The target was a DUF952 domain-containing protein, possibly represented here by just one of its domains. The binder was a 126-residue nanobody, numbered sequentially along its chain rather than by an antibody scheme.

Target sequence: MIFHITRMEEWEKATQEGMYTSQHLEKEGFIHCADPHQIIKVANSLFQNQTGLAILAIDPTQVSAEIKYEDLYNVGEDFPHIYGPLNIEAVICVSTFGPENDGTFRLPTRMKELLRD

Starting nanobody: QVQLQESGGGLVQAGGSLTLSCAVSGLTYYLGAMGWFRQAPGKEREFVAAITIAHSRTYYTDSVKGRFTISRDNAKNTVFLQMNSLKPEDTAVYYCAAMKLYPRGDYDDESSYDYWGQGTQVTVSS

Co-folded model of the target and the binder:
Amino acid sequence: MIFHITRMEEWEKATQEGMYTSQHLEKEGFIHCADPHQIIKVANSLFQNQTGLAILAIDPTQVSAEIKYEDLYNVGEDFPHIYGPLNIEAVICVSTFGPENDGTFRLPTRMKELLRD
Amino acid sequence: QVQLQESGGGLVQAGGSLTLSCAVSGLTYYLGAMGWFRQAPGKEREFVAAITIAHSRTYYTDSVKGRFTISRDNAKNTVFLQMNSLKPEDTAVYYCAAMKLYPRGDYDDESSYDYWGQGTQVTVSS
């Protein structure tokens, strides 16, 4: 299972259109995702204090586009990248994703439960 | 904190060349792009060039295409601006800027950039 952070309005648009694309896909050619152990570090580094976000839990076996694990940013970790639009059927859980009172993020309880299984 | 430090500015005659560099320090592991902006006296700051970290895609404002080249050091978060065929109109303070991996706008939009250097003066004499 891999995760992607986006704006809730972008996710809502995707459900109406049947496919998720992002501004990053259009400009960079891929959708940036994260493994479970990476996602909260990403959220706290890149999205601190931001509201209006959604977190997507994605079944990588159901993604139609190619997934590559790459360290394109020279951080010493490979990240899953989806090289194409994300088919909606691969998204198995969606939650609102907001910072805690201290401005940091935690994984939603529903998604923690998915990881235990 | 991410910190940006420009260098390489100075005085040059029209038709000459200059290389600007920008060193990035601090915790920079989630940058998506770096760019250059410039501000001439009495004018608004304007976009010059940008380069993406992932695949080194480049973007230029029309007035510098073919004359300026943005590049980066693959081993470090250092970006360069090679400025050739300089004109008096290129006289400005040049600012290095960086945006987070998930940009909120376009590469030519200064509001998309989260981190800024202090600027370096480039003066092109006629």

The site on the target combined helix residues (including H24, K27, E28, V42, S45 and L46), loop residues (including F30, H32, F47, L72 to V75 and Y83) and the strand residues R7 and F79. All structures and outcomes below were computed, and nothing was measured in a lab. Each mutant was made from the incumbent, the best design up to that point, and compared with it. The first incumbent was the starting nanobody, which the prediction could not place reliably on the target.

## Mutant 1: H55→F/D106→W

H55→F/D106→W was predicted to bind less strongly than the incumbent. It put large hydrophobic rings in place of a polar side chain in CDR2 and an acidic one in CDR3. Neither design had a dependable pose, so contacts could not explain the loss.

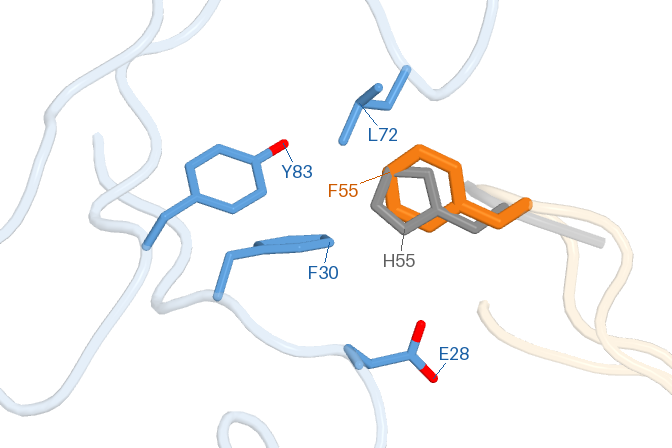
H55→F near target E28, F30, L72 and Y83, with the old side chain gray, the new one orange and target residues blue. The close-ups each come from a single predicted structure, whose polar contacts are dashed; a bond that most other predictions lack is treated as absent in the text.

## Mutant 2: Y102→H/Y107→T

The read on Y102→H/Y107→T was a probable loss in predicted affinity. Both CDR3 tyrosines became smaller polar residues. The binding mode stayed uncertain, and neither substitution could be singled out.

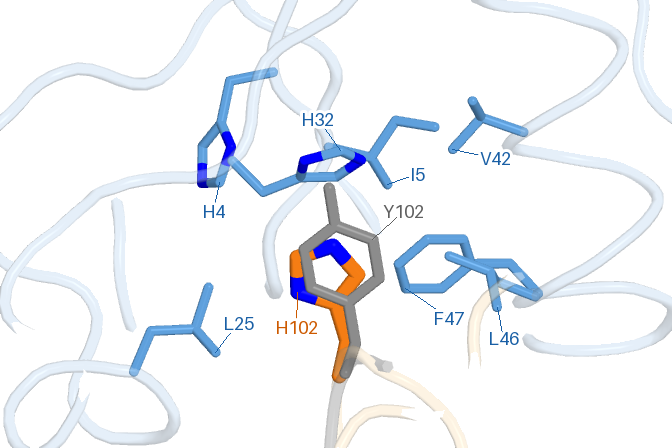
Y102→H with target residues including H32, V42, L46 and F47.

## Mutant 3: I53→F/D106→R

With I53→F/D106→R, the nanobody was expected to associate less readily than the incumbent. CDR2 gained a bulkier hydrophobic side chain and a CDR3 charge was reversed, but again there was no reliable complex to interpret.

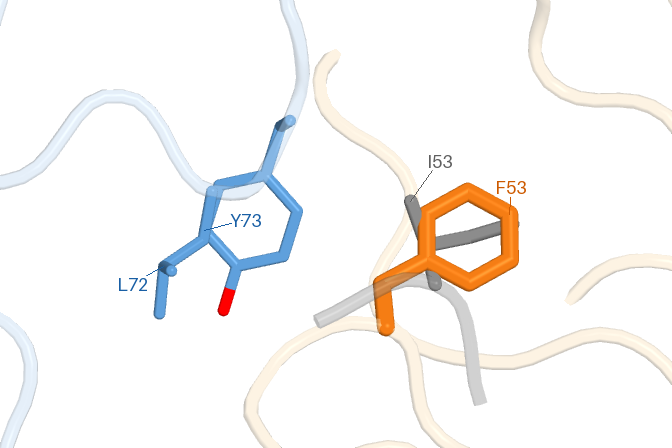
I53→F beside target L72 and Y73.

## Mutant 4: T52→Y/K100→I

Against T52→Y/K100→I, the incumbent remained the better predicted binder. Adding an aromatic ring to CDR2 and trading a CDR3 positive charge for a branched hydrocarbon left the placement unresolved and the cause unknown.

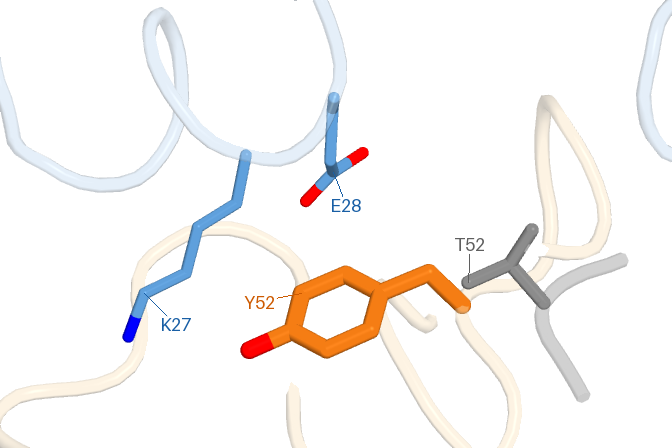
T52→Y beside target K27 and E28.

## Mutant 5: Y102→K/Y107→S

Binding was computed to be weaker for Y102→K/Y107→S than for the incumbent. As in mutant 2, both CDR3 tyrosines gave way to polar residues, this time one of them charged. No trustworthy contacts emerged, and the starting sequence stayed in place.

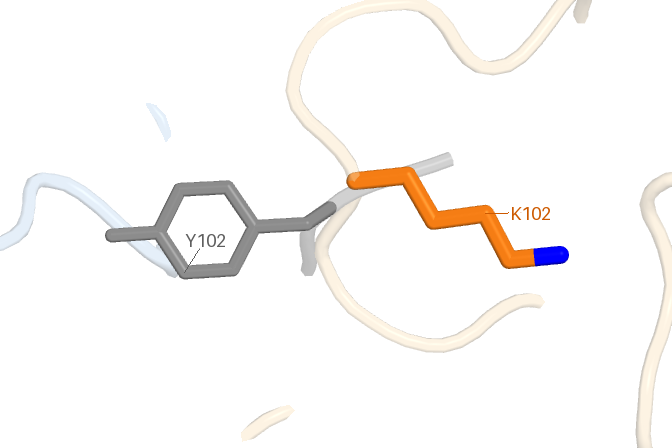
Y102→K with the old binder laid onto the new pose and no target residue close enough to draw.

## Mutant 6: Y29→S

Y29→S probably made no real difference to predicted affinity. This mutant could be placed on the target, with its CDR1 serine only brushing target Y73, N74 and V75. Such marginal contact suggested a position at the rim of the interface. The substitution was not kept.

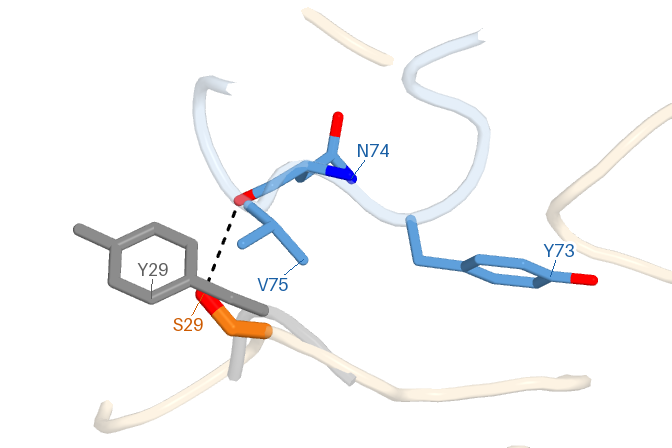
Y29→S next to target Y73, N74 and V75.

## Mutant 7: Y30→W/L101→A

The Y30→W/L101→A mutant was modelled as associating more readily than the incumbent, and replaced it. Where the starting design had offered no reliable contacts, binder W30 in CDR1 lay against target V42, S45, L46, V75 and F79 and formed a backbone-to-backbone hydrogen bond with target Y73. Binder A101 in CDR3 also rested on that tyrosine.

A broad indole plausibly suited this mostly hydrophobic patch, while the short alanine may have allowed a closer approach. The two arrived together, so neither could take the credit alone.

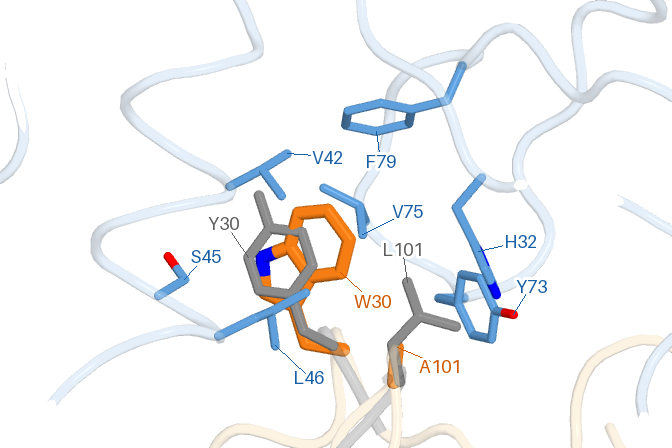
Y30→W/L101→A among target H32, V42, S45, L46, Y73, V75 and F79.

## Mutant 8: Y107→W

With Y107→W, the prediction left the incumbent ahead as a binder. Binder Y107 had packed against target K27 and donated or accepted a hydrogen bond at target E28. Tryptophan touched both residues but lost that bond. This charged stretch seemed to value a well-placed hydroxyl over extra ring surface, and the tyrosine stayed.

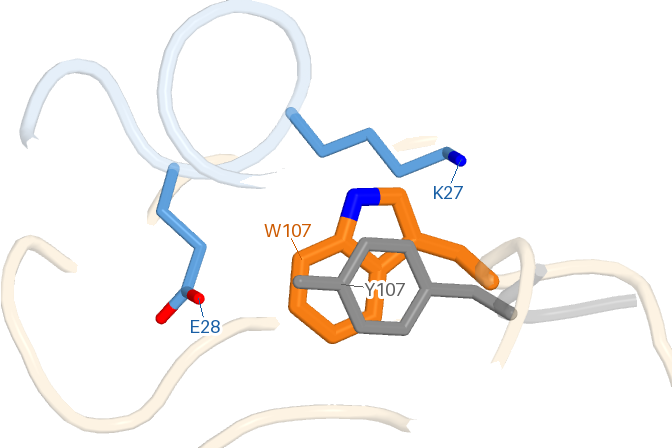
Y107→W against target K27 and E28.

## Mutant 9: W30→Y/Y102→M

W30→Y/Y102→M was computed to bind less strongly than the incumbent. Tyrosine at binder position 30 covered the same patch as tryptophan but lacked the backbone hydrogen bond to target Y73. At binder position 102, methionine kept target H32 and F47, gave up V42 and L46, and reached H24.

Elsewhere, binder A101 gained target L46, binder P103 lost target H24, and binder R104 came near the similarly charged target R7. The missing hydrogen bond or the altered packing could have been responsible, and the pair was dropped.

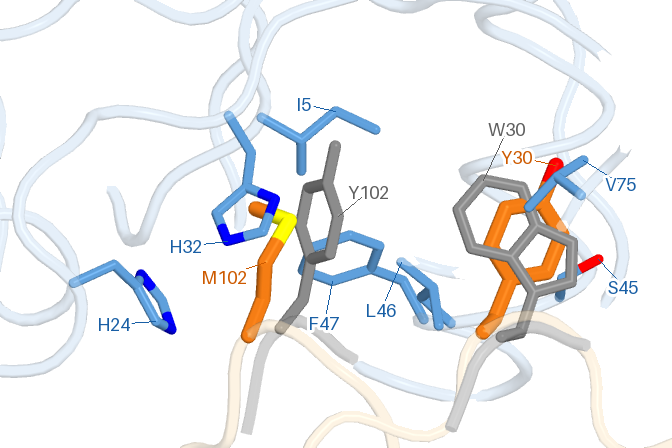
W30→Y/Y102→M with target residues including H24, H32, S45, L46, F47 and V75.

## Mutant 10: G32→A

The read on G32→A was a large loss in predicted affinity. Binder G32 in CDR1 had only grazed target Y73, yet adding a methyl group left no dependable pose. So light a contact did not explain the effect. There may have been no room for a side chain, or the loop may have needed a backbone shape that glycine adopts more easily.

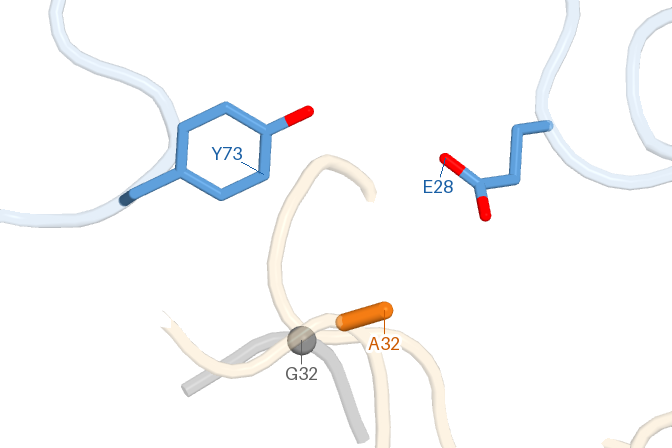
Binder G32→A near target E28 and Y73.

## Mutant 11: Y102→L

Y102→L gave a mutant expected to associate far more readily than the incumbent. The tyrosine had sat against target H32, V42, L46 and F47. Leucine kept all but V42 and added target H24. Binder W30 now also reached target H32, and binder A101 reached target L46.

A compact, branched hydrophobic residue appeared to fit this spot better and let its neighbors settle in. The gain came even though binder R104 moved close to the positive target R7. This mutant became the incumbent, carrying W30, A101 and L102.

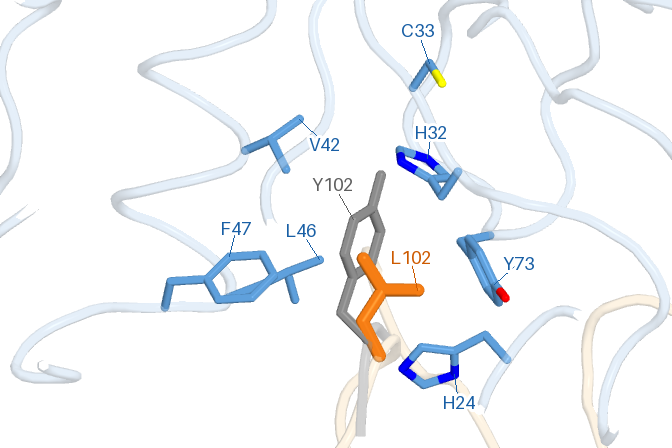
Y102→L with target residues including H24, H32, V42, L46 and F47.

## Mutant 12: L102→P

Set against L102→P, the incumbent was by far the better predicted binder. Leucine's packing against target H24, H32, L46 and F47 gave way to an unresolved pose. Proline has less reach and constrains the backbone, here directly before binder P103, so it may have distorted CDR3. Being nonpolar was apparently not enough at this position.

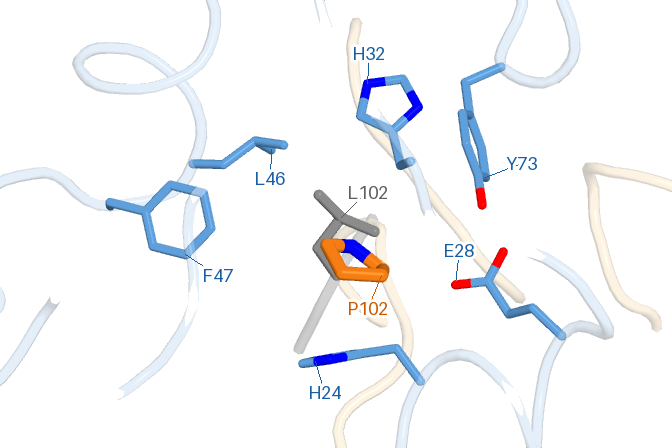
L102→P near target H24, E28, H32, L46, F47 and Y73.

## Mutant 13: H55→I/R57→S

Binding was predicted to be much weaker for H55→I/R57→S than for the incumbent. In CDR2, binder H55 had rested on target F30 and Y83. Binder R57 had lain along target K27 and E28, hydrogen bonding to the backbone of K27.

The mutant could not be placed reliably. Isoleucine lacks a flat ring and serine lacks arginine's reach, so either substitution might have removed an important support. Both original residues stayed.

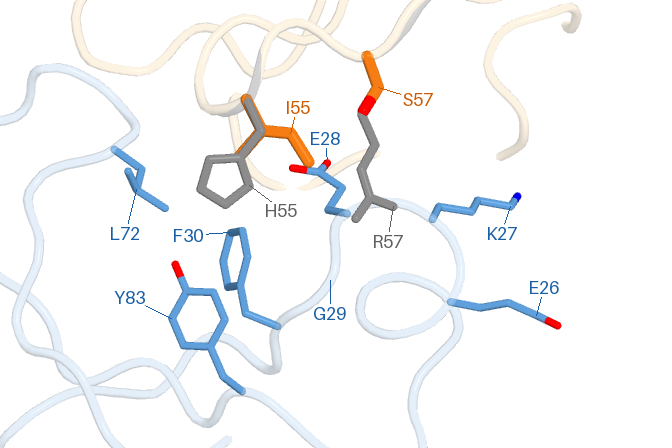
H55→I/R57→S laid onto the earlier design's pose, with target residues including K27, E28, F30 and Y83.

## Mutant 14: Y29→S/R104→G

For Y29→S/R104→G, predicted affinity was probably unchanged. Binder S29 skimmed target Y73 and N74, as the tyrosine had, and also V75. Glycine at binder position 104 removed the like-charge pairing with target R7, but also the arginine's packing against target Q50.

Binder P103 gained target F47, and binder G105 made a backbone hydrogen bond to target K27. Meanwhile binder W30 lost target S45 and binder A101 lost target L46. These shifts may have cancelled out, and neither substitution was adopted here.

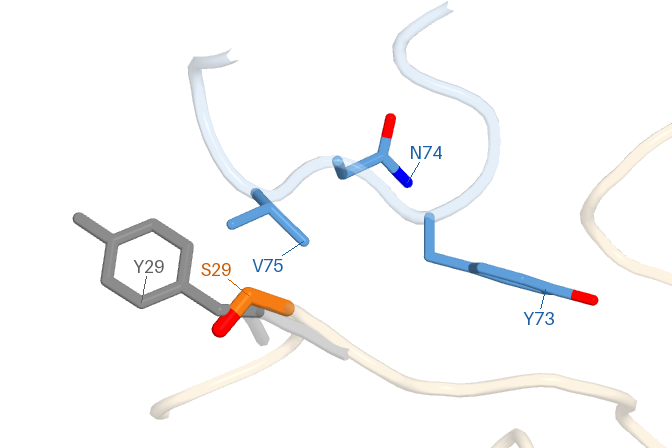
Y29→S alongside target Y73, N74 and V75.

## Mutant 15: Y29→S/I53→T

The Y29→S/I53→T mutant was modelled as associating more readily than the incumbent, and took its place. Binder S29 again made only glancing contact with target Y73, N74 and V75. In CDR2, binder I53 had scarcely met target L72 and N74, whereas threonine packed against target Y73.

The smaller side chain may have seated better against this loop. Because mutants 6 and 14 contained Y29→S and showed no gain, threonine was the likelier contributor, although it was never tested alone.

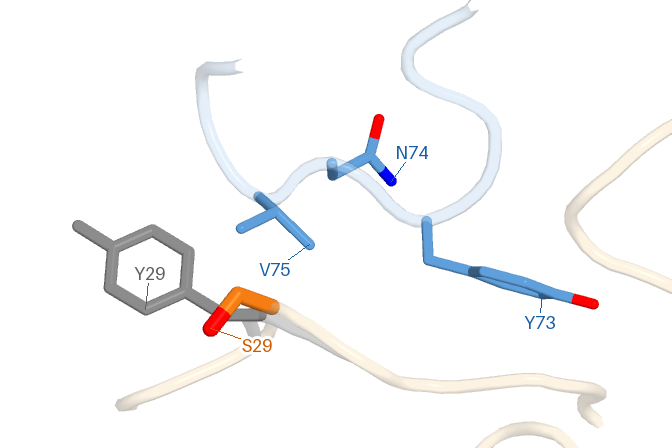
Y29→S facing target Y73, N74 and V75.

## The resulting design

The best design overall was mutant 15, which differed from the start by Y29→S/Y30→W/I53→T/L101→A/Y102→L. It was predicted to bind far better than the starting nanobody, with a confidently modelled interface.

Final sequence: QVQLQESGGGLVQAGGSLTLSCAVSGLTSWLGAMGWFRQAPGKEREFVAAITTAHSRTYYTDSVKGRFTISRDNAKNTVFLQMNSLKPEDTAVYYCAAMKALPRGDYDDESSYDYWGQGTQVTVSS

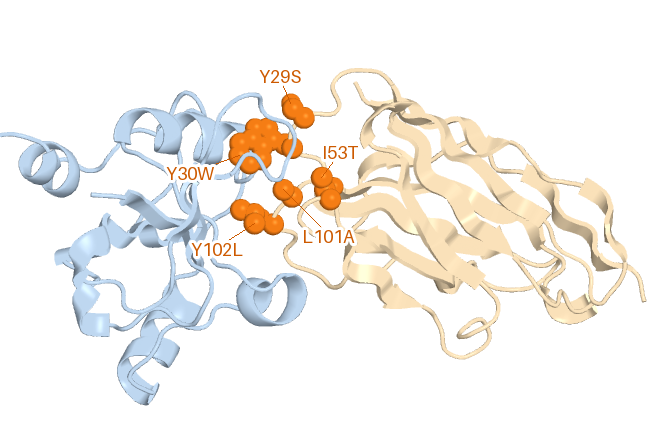
The whole final complex, with the target pale blue, the binder pale orange and side chains that differ from the start as orange spheres.

## What the target wanted

The predictions favored a hydrophobic center built from side chains of complementary size. A large aromatic at binder position 30 covered target H32, V42, S45, L46, Y73, V75 and F79, with its backbone bonded to Y73. Leucine at binder position 102, the clearest single gain, fitted against target H24, H32, L46 and F47. Small residues accompanied them, with binder A101 and T53 both on target Y73 and glycine retained at binder position 32.

Around that center, the models favored polar side chains with enough reach to form hydrogen bonds. Binder R57 bonded to the backbone of target K27 and E28, and binder Y59 to that of K27. Binder D106 formed a salt bridge with target K27, and binder Y107 a hydrogen bond with target E28. Binder H55 lay on target F30 and Y83 and hydrogen bonded to the latter.

On the binder, the predictions argued against alanine at 32, proline at 102, tryptophan at 107, and replacing H55 and R57 together. Polar replacements at 102 and 107 also fared poorly, though only as pairs in the poorly placed starting design. Binder positions 29 and 104 looked more tolerant, and removing the like charge near target R7 brought no net predicted benefit in the one mutant that tried it.